Mutations in a minibinder against a MarR family regulator

The target is a MarR family transcriptional regulator from Lentilactobacillus.

Target sequence: MIFLNRGIRRTERRLLRKYARQHGLAPNELLLIDTLVDFPNNSIMGLADILELNKSTVSTIAKQLINKHFVSQEVDPANHSRFQLNATAKGRQLAEGIYDAYLTELNTVFSLDQLDLNRIKDVLTIIHKRID

Starting binder sequence: MDDLDEYDDIADKLMEKFGGPSPEVQIAFKRFKRRVARLRAAGDNSPETVSDIAIELLLLILRLFDQ

Folding the sequences together gives this model.
């Protein structure tokens, strides 16, 4: 289990890096955009906590994404001495497109036929019935 | 319950029981939820779409084993 999982995770990271690079993004830039979709109106400190990255790294990535118009920065209406970050519509659409392409290729790399897919669905149905 | 509903429910229950503070797991879960919501809004339940979602759910399960 653990070695199979690590092999799959390595393939995931490779494909995700490939598709991010095709759009001029580093993996951490894509991750930051994706995080802001789920945790909007956020700060450098908040994102650093969520991502378990240091503030200087997050600040650098955020600045790059703002310059590319994938992230916006505005004054926090609840505290005018603070800023909040959000994914722009352009950033959200880009991240969605990259993750969709990555997932489709990952499915192709597994070369799963209909029988294999049915086996996966059967296992998921068993999990569904047993999980409570 | 169609396949997307089933997979959505599995993800919720897995995260309730086994979810932890790992940012990789939390982000992957929320991405899964967003993709399911988007596909429902588009009315997309093609076999290819369902297969992709089943694979994404399997990948979420594997992340849960790693945390």
């Amino acid at each position: 289990m653990i070695f199979l999982n690590r092999g799959i995770r390595r393939t995931e990271r490779r494909l995700l890096r490939k598709y991010a690079r095709q759009h001029g993004l580093a993996p951490n830039e894509l991750l930051l955009i994706d995080t802001l979709v789920d945790f909007p109106n956020n700060s450098i400190m908040g994102l650093a906590d969520i991502l378990e990255l240091n503030k200087s790294t997050v600040s650098t990535i955020a600045k790059q994404l703002i310059n590319k118009h994938f992230v916006s920065q505005e004054v926090d209406p609840a505290n005018h001495s603070r800023f909040q970050l959000n994914a722009t519509a352009k950033g959200r659409q880009l991240a969605e497109g990259i993750y969709d392409a990555y997932l489709t290729e990952l499915n192709t790399v597994f070369s799963l036929d209909q029988l294999d897919l049915n086996r996966i669905k059967d296992v998921l149905t068993i999990i569904h019935k047993r999980i409570d | 319950m169609d396949d997307l509903d089933e997979y959505d429910d599995i993800a919720d229950k897995l995260m309730e029981k086994f979810g932890g503070p790992s940012p990789e797991v939390q982000i992957a879960f929320k991405r899964f939820k967003r993709r399911v919501a988007r596909l429902r809004a588009a009315g997309d339940n093609s076999p290819e779409t369902v297969s992709d979602i089943a694979i994404e759910l399997l990948l979420l399960i594997l992340r849960l084993f790693d945390q």

All structures and binding outcomes described here are computational predictions, not measurements.

The first candidate introduces p.Ser51Arg into the starting binder, which serves as the working design, and predicted affinity falls. Ser51, in binder helix 3, hydrogen bonds to target Asn107 and lies against Leu117. Arginine touches both but forms no such bond, and neighbouring binder Asp52 loses its bond to target Thr104. A small polar residue seems to fit better here.

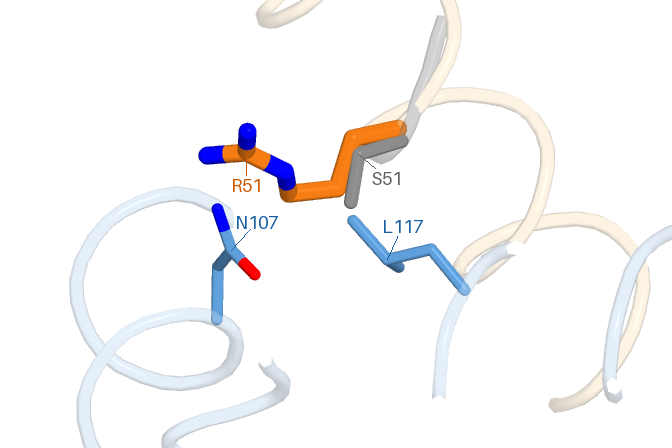
Binder p.Ser51Arg beside target Asn107 and Leu117, with the old side chain in gray, the new one in orange and target residues in blue. The close-ups each come from a single predicted structure, whose polar contacts are dashed; the text goes by what most predictions agree on, which may be fewer bonds.

With p.Arg35Leu in helix 2, the modelled interaction gets weaker. Arg35 forms a salt bridge with target Asp100 and rests against Leu103, whereas leucine contacts only target Tyr99. Arginine probably suits this mixed surface because it combines a charged tip with a long aliphatic stem.

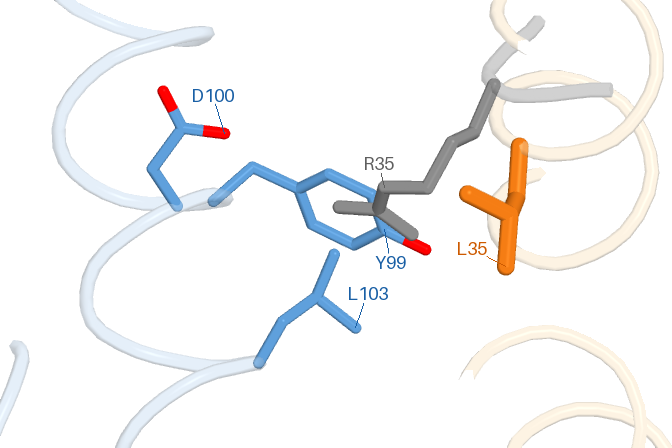
Binder p.Arg35Leu with target Tyr99, Asp100 and Leu103.

Combining p.Arg34Ser and p.Asp52Glu reduces predicted binding. In helix 2, serine gives up the salt bridges from binder Arg34 to target Asp34 and Asp38. In helix 3, glutamate preserves the charge of Asp52 but not its hydrogen bonds to target Thr104 and Asn107, perhaps because it is too long. Either loss could be responsible.

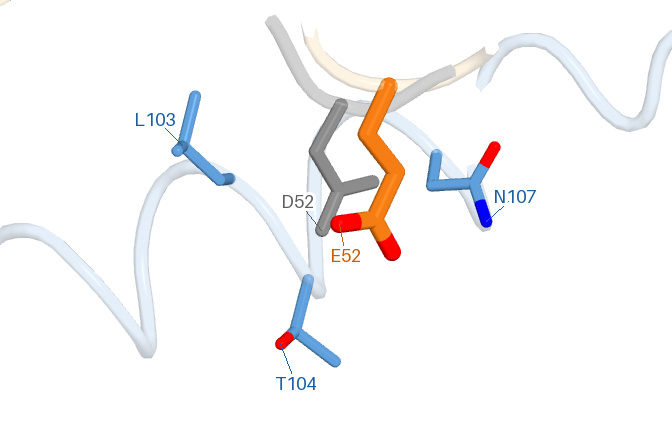
Binder p.Asp52Glu with target Leu103, Thr104 and Asn107.

The pair p.Arg31Leu and p.Leu62Ala is predicted to be severely damaging. In the working design, Arg31 of helix 2 pairs with target Asp34 and hydrogen bonds to Tyr99, while Leu62 of helix 3 sits against target Asn5 and Ile8. The mutations remove a charge and some nonpolar bulk, but this candidate cannot be placed reliably on the target, so its contacts are unknown.

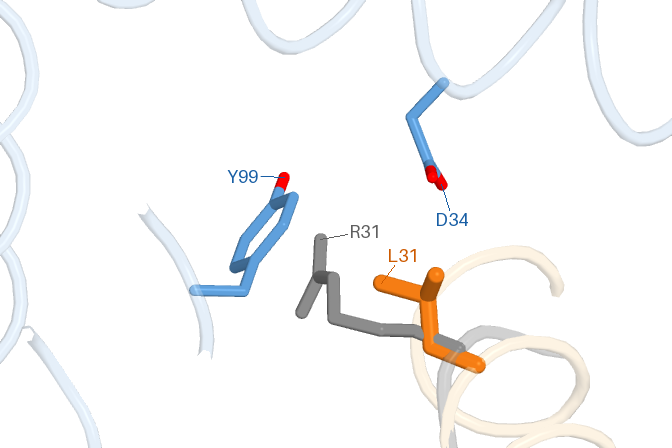
Binder p.Arg31Leu with target Asp34 and Tyr99.

After p.Arg63Tyr in helix 3, predicted affinity falls sharply. Arg63 lies close to the like charge of target Arg9 but also forms a salt bridge with target Glu12. Tyrosine retains only the contact with Arg9, which suggests that the bridge is worth more than relief from repulsion.

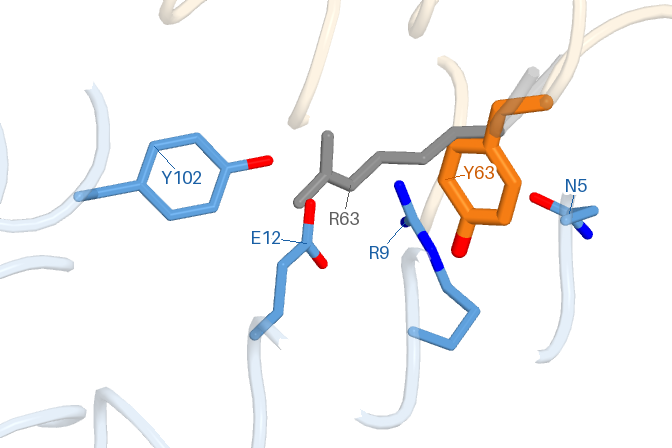
Binder p.Arg63Tyr with target Asn5, Arg9, Glu12 and Tyr102.

Together, p.Arg38His and p.Ile55Asp are predicted to destabilize the complex greatly. Arg38 in helix 2 normally bridges to target Glu96 and Asp100, and Ile55 in helix 3 nestles against target Phe110 and Leu112. No dependable arrangement emerges for the mutant. Lost charge pairing and a carboxylate in a hydrophobic patch are both plausible causes.

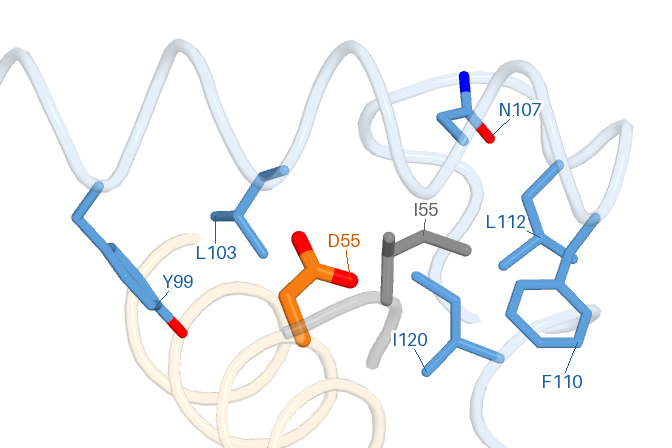
Binder p.Ile55Asp among target residues including Leu103, Phe110, Leu112 and Ile120.

The single mutation p.Arg38Tyr reduces predicted binding. The salt bridges to target Glu96 and Asp100 disappear, and tyrosine finds no lasting contact in their place. A neutral ring appears to be a poor substitute for a cation facing two carboxylates.

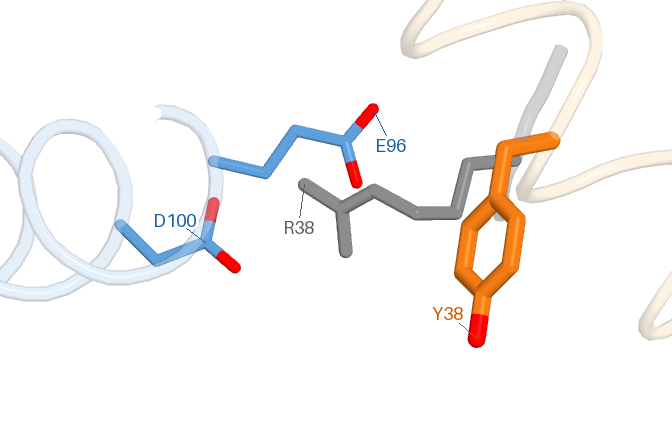
Binder p.Arg38Tyr with target Glu96 and Asp100.

For p.Leu62Gln, the modelled interaction is weaker, and the starting sequence remains the working design. Like leucine, glutamine touches and hydrogen bonds to target Asn5, but it contacts Arg9 instead of Ile8. Losing the nonpolar contact with Ile8 may account for the cost.

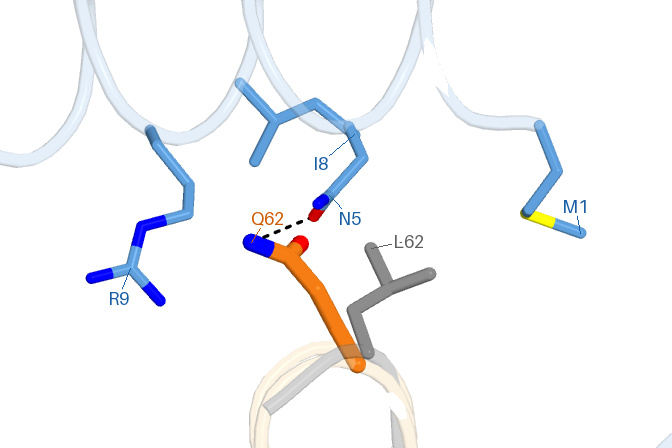
Binder p.Leu62Gln with target Met1, Asn5, Ile8 and Arg9.

With p.Glu6Met and p.Ala54Met, predicted affinity rises, and this candidate becomes the working design. In helix 1, Met6 replaces a hydrogen bond to target Thr125 with packing and stays against His128. In helix 3, Ala54 only grazes target Ile120 and Leu124, whereas methionine reaches both, along with Leu117 and Lys121. Better nonpolar coverage of this target helix is a likely reason, although the two contributions cannot be separated.

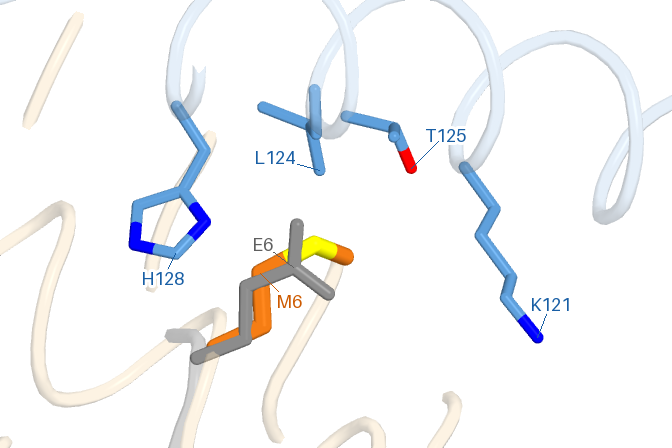
Binder p.Glu6Met with target Lys121, Leu124, Thr125 and His128.

In this background, p.Met54Leu is predicted to be tolerated, with essentially no change. Leucine keeps the contact with target Ile120 but loses Leu117, Lys121 and Leu124, so the wider reach of methionine is apparently dispensable. The working design retains Met54.

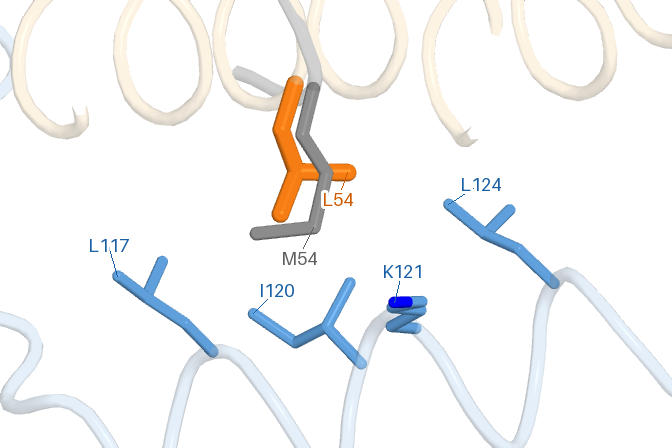
Binder p.Met54Leu with target Leu117, Ile120, Lys121 and Leu124.

Combining p.Pro23Asn and p.Phe65Leu improves predicted binding, and both are carried forward. Pro23 in helix 2 simply rests against target Ile50 and Glu52. Asparagine keeps those contacts and adds hydrogen bonds to Glu52 and to the backbone of target Asp49 and Ile50, a role suited to its amide. Neither residue at binder position 65 engages the target consistently. The new bonds offer the more visible explanation, but neither mutation is tested alone.

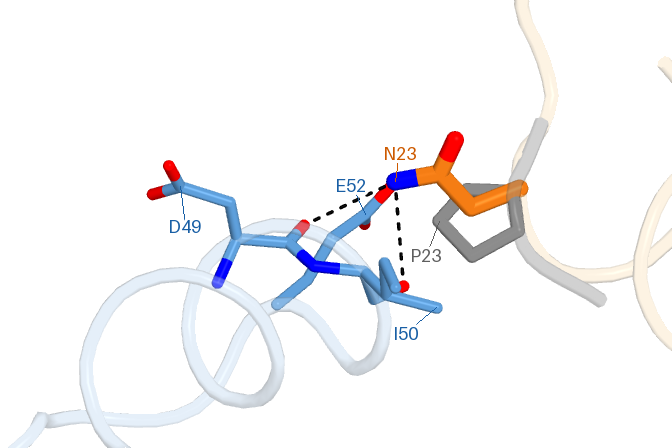
Binder p.Pro23Asn with target Asp49, Ile50 and Glu52.

The helix 2 mutation p.Ala28Phe is predicted to be advantageous and joins the working design. Neither alanine nor phenylalanine makes a persistent target contact, and changes elsewhere are minor, so the contacts do not explain the gain. An effect on the binder's own packing is possible.

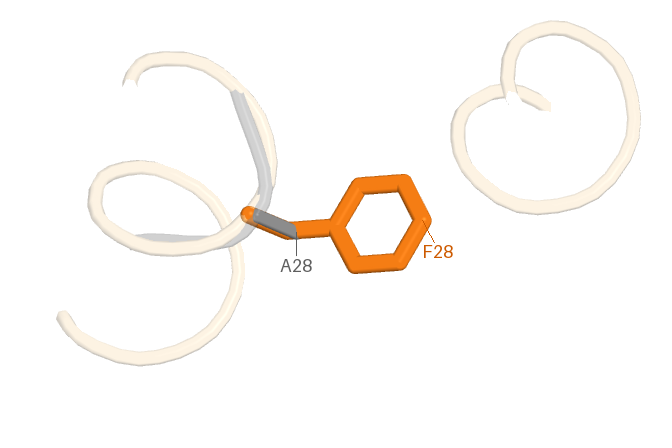
Binder p.Ala28Phe, with no target residue near enough to be drawn.

When p.Ile27Trp accompanies p.Arg34Tyr, the modelled interaction gets much weaker. Ile27 in helix 2 contacts target Ile50, and tryptophan extends to Phe39 as well, but nearby binder Asn23 loses its hydrogen bonds to target Ile50 and Glu52. Tyr34 merely brushes target Asp38 and cannot replace the arginine's salt bridges. Both bulk and lost charge may contribute.

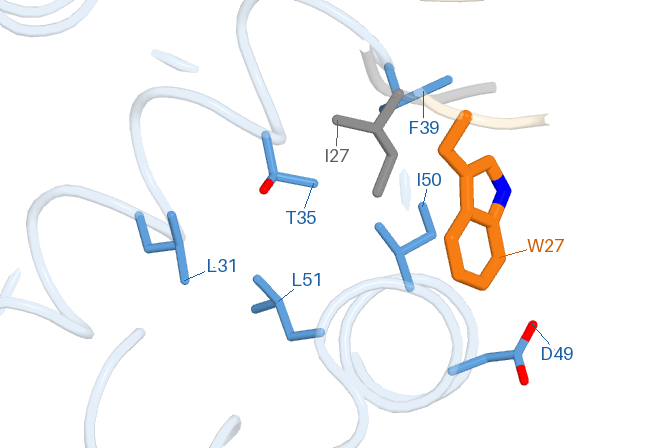
Binder p.Ile27Trp among target residues including Leu31, Phe39, Asp49 and Ile50.

The adjacent mutations p.Arg34His and p.Arg35Tyr greatly reduce predicted binding. Both new residues reach the target: histidine contacts Val37 and Asp38 and bonds to the Val37 backbone, while tyrosine lies against Tyr99 and Leu103. These contacts seem unable to compensate for the vanished salt bridges to target Asp34, Asp38 and Asp100.

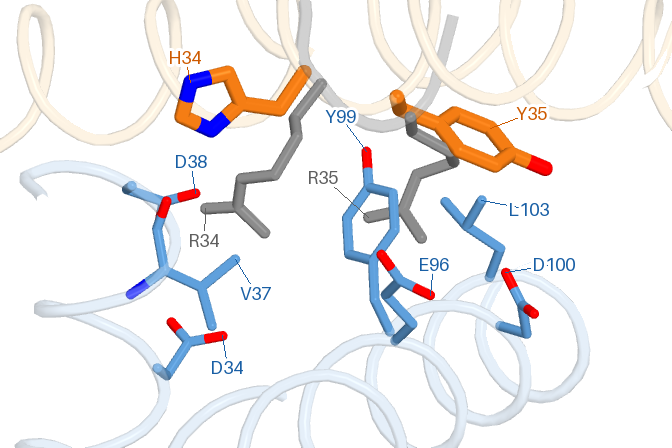
Binder p.Arg34His and p.Arg35Tyr among target residues including Asp34, Val37, Asp38, Tyr99 and Asp100.

For p.Ile27Phe with p.Arg34Thr, predicted affinity falls steeply. Phenylalanine contacts target Phe39 instead of Ile50, and the short, neutral threonine scarcely reaches target Asp38. The Arg34 salt bridges are gone, as is the one between binder Arg38 and target Asp100. Poorer charge pairing is a reasonable inference, though the ring may add its own cost.

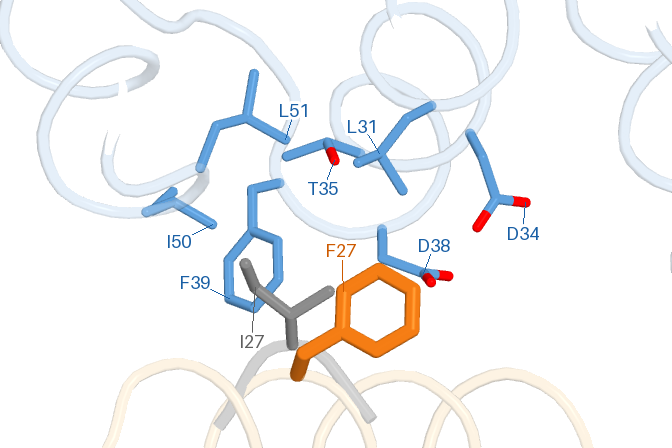
Binder p.Ile27Phe among target residues including Leu31, Asp38, Phe39 and Ile50.

A candidate carrying p.Tyr7Glu and p.Arg38His is predicted to destabilize the complex markedly. Tyr7 in helix 1 normally covers target Leu124, a nonpolar surface ill suited to glutamate. Histidine, shorter than arginine and mostly uncharged, no longer bridges to target Glu96 and Asp100. Neither replacement maintains a target contact, and their shares of the loss are unresolved.

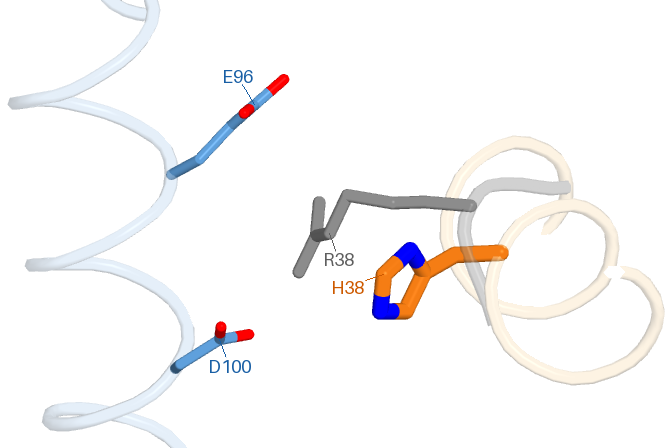
Binder p.Arg38His with target Glu96 and Asp100.

Pairing p.Leu14Val with p.Arg35Ser makes the modelled interaction far weaker. Valine in helix 1 preserves the leucine's contact with target Ile131, whereas serine loses target Asp100 and Leu103 and only skims Tyr99. This agrees with the earlier cost of replacing Arg35, without excluding an effect of Val14.

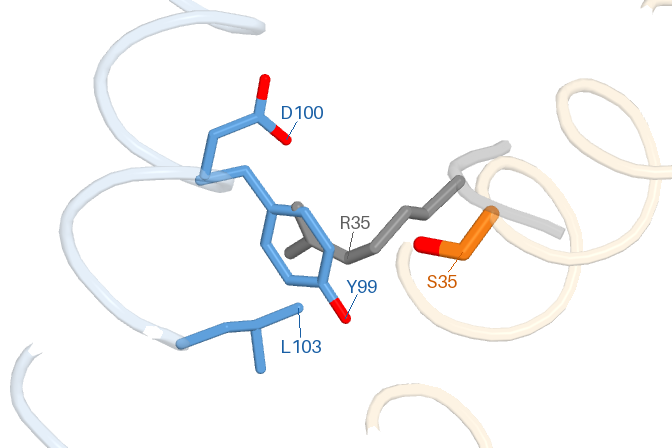
Binder p.Arg35Ser with target Tyr99, Asp100 and Leu103.

On its own, p.Ile27Trp is predicted to be highly damaging. Tryptophan adds target Leu31 and Leu51 to the existing contact with Ile50, yet binder Asn23 loses its bond to the target Asp49 backbone and its packing against Ile50. The large ring probably displaces its neighbours, and the cost appears even with Arg34 intact.

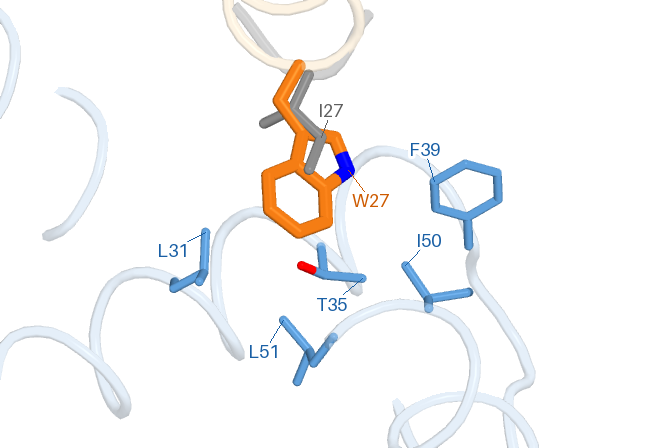
Binder p.Ile27Trp with target Leu31, Thr35, Phe39, Ile50 and Leu51.

With p.Arg31Leu and p.Asp66Ile, predicted binding is strongly reduced. Leucine still touches target Tyr99 but can neither hydrogen bond to it nor pair with target Asp34. Near the end of helix 3, isoleucine turns a hydrogen bond to target Asn5 into simple packing. Both sites lose polar interactions, and either may matter.

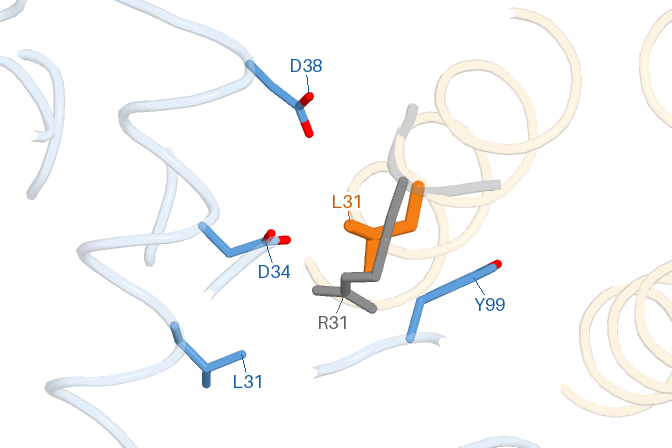
Binder p.Arg31Leu with target Leu31, Asp34, Asp38 and Tyr99.

The best design overall carries p.Glu6Met, p.Pro23Asn, p.Ala28Phe, p.Ala54Met and p.Phe65Leu. Its predicted binding is far stronger than that of the starting binder, and its interface is modelled with confidence.

Final binder sequence: MDDLDMYDDIADKLMEKFGGPSNEVQIFFKRFKRRVARLRAAGDNSPETVSDIMIELLLLILRLLDQ

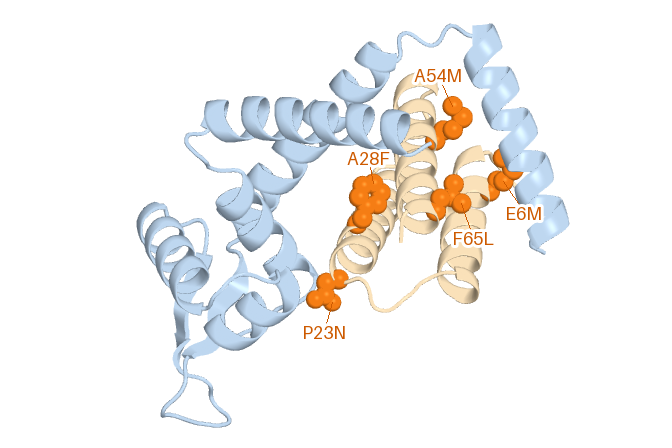
The whole final complex, with the target in pale blue, the binder in pale orange and side chains that differ from the start as orange spheres.

Against this target, the predictions favor long, positively charged side chains along binder helix 2, where Arg31, Arg34, Arg35 and Arg38 meet target Asp34, Asp38, Glu96 and Asp100. Single mutations support Arg35 and Arg38, as well as Arg63 in helix 3 opposite target Glu12, while the evidence for Arg31 and Arg34 comes only from pairs. Compact hydrogen bonding residues also appear to be preferred: Ser51 and, less certainly, Asp52 near target Asn107, and Asn23 beside target Asp49, Ile50 and Glu52.

Elsewhere the predictions favor nonpolar packing, with methionine or leucine at binder position 54 against target Ile120, and leucine over glutamine at 62, although Leu62 has no persistent target contact in the final model. Binder Met6, Tyr7 and Ile55 fit this pattern without having been tested separately, and Phe28 helps without direct contact. The changes to avoid are neutral replacements for the interface arginines, tryptophan at position 27 and, probably, acidic residues facing the target's hydrophobic patches.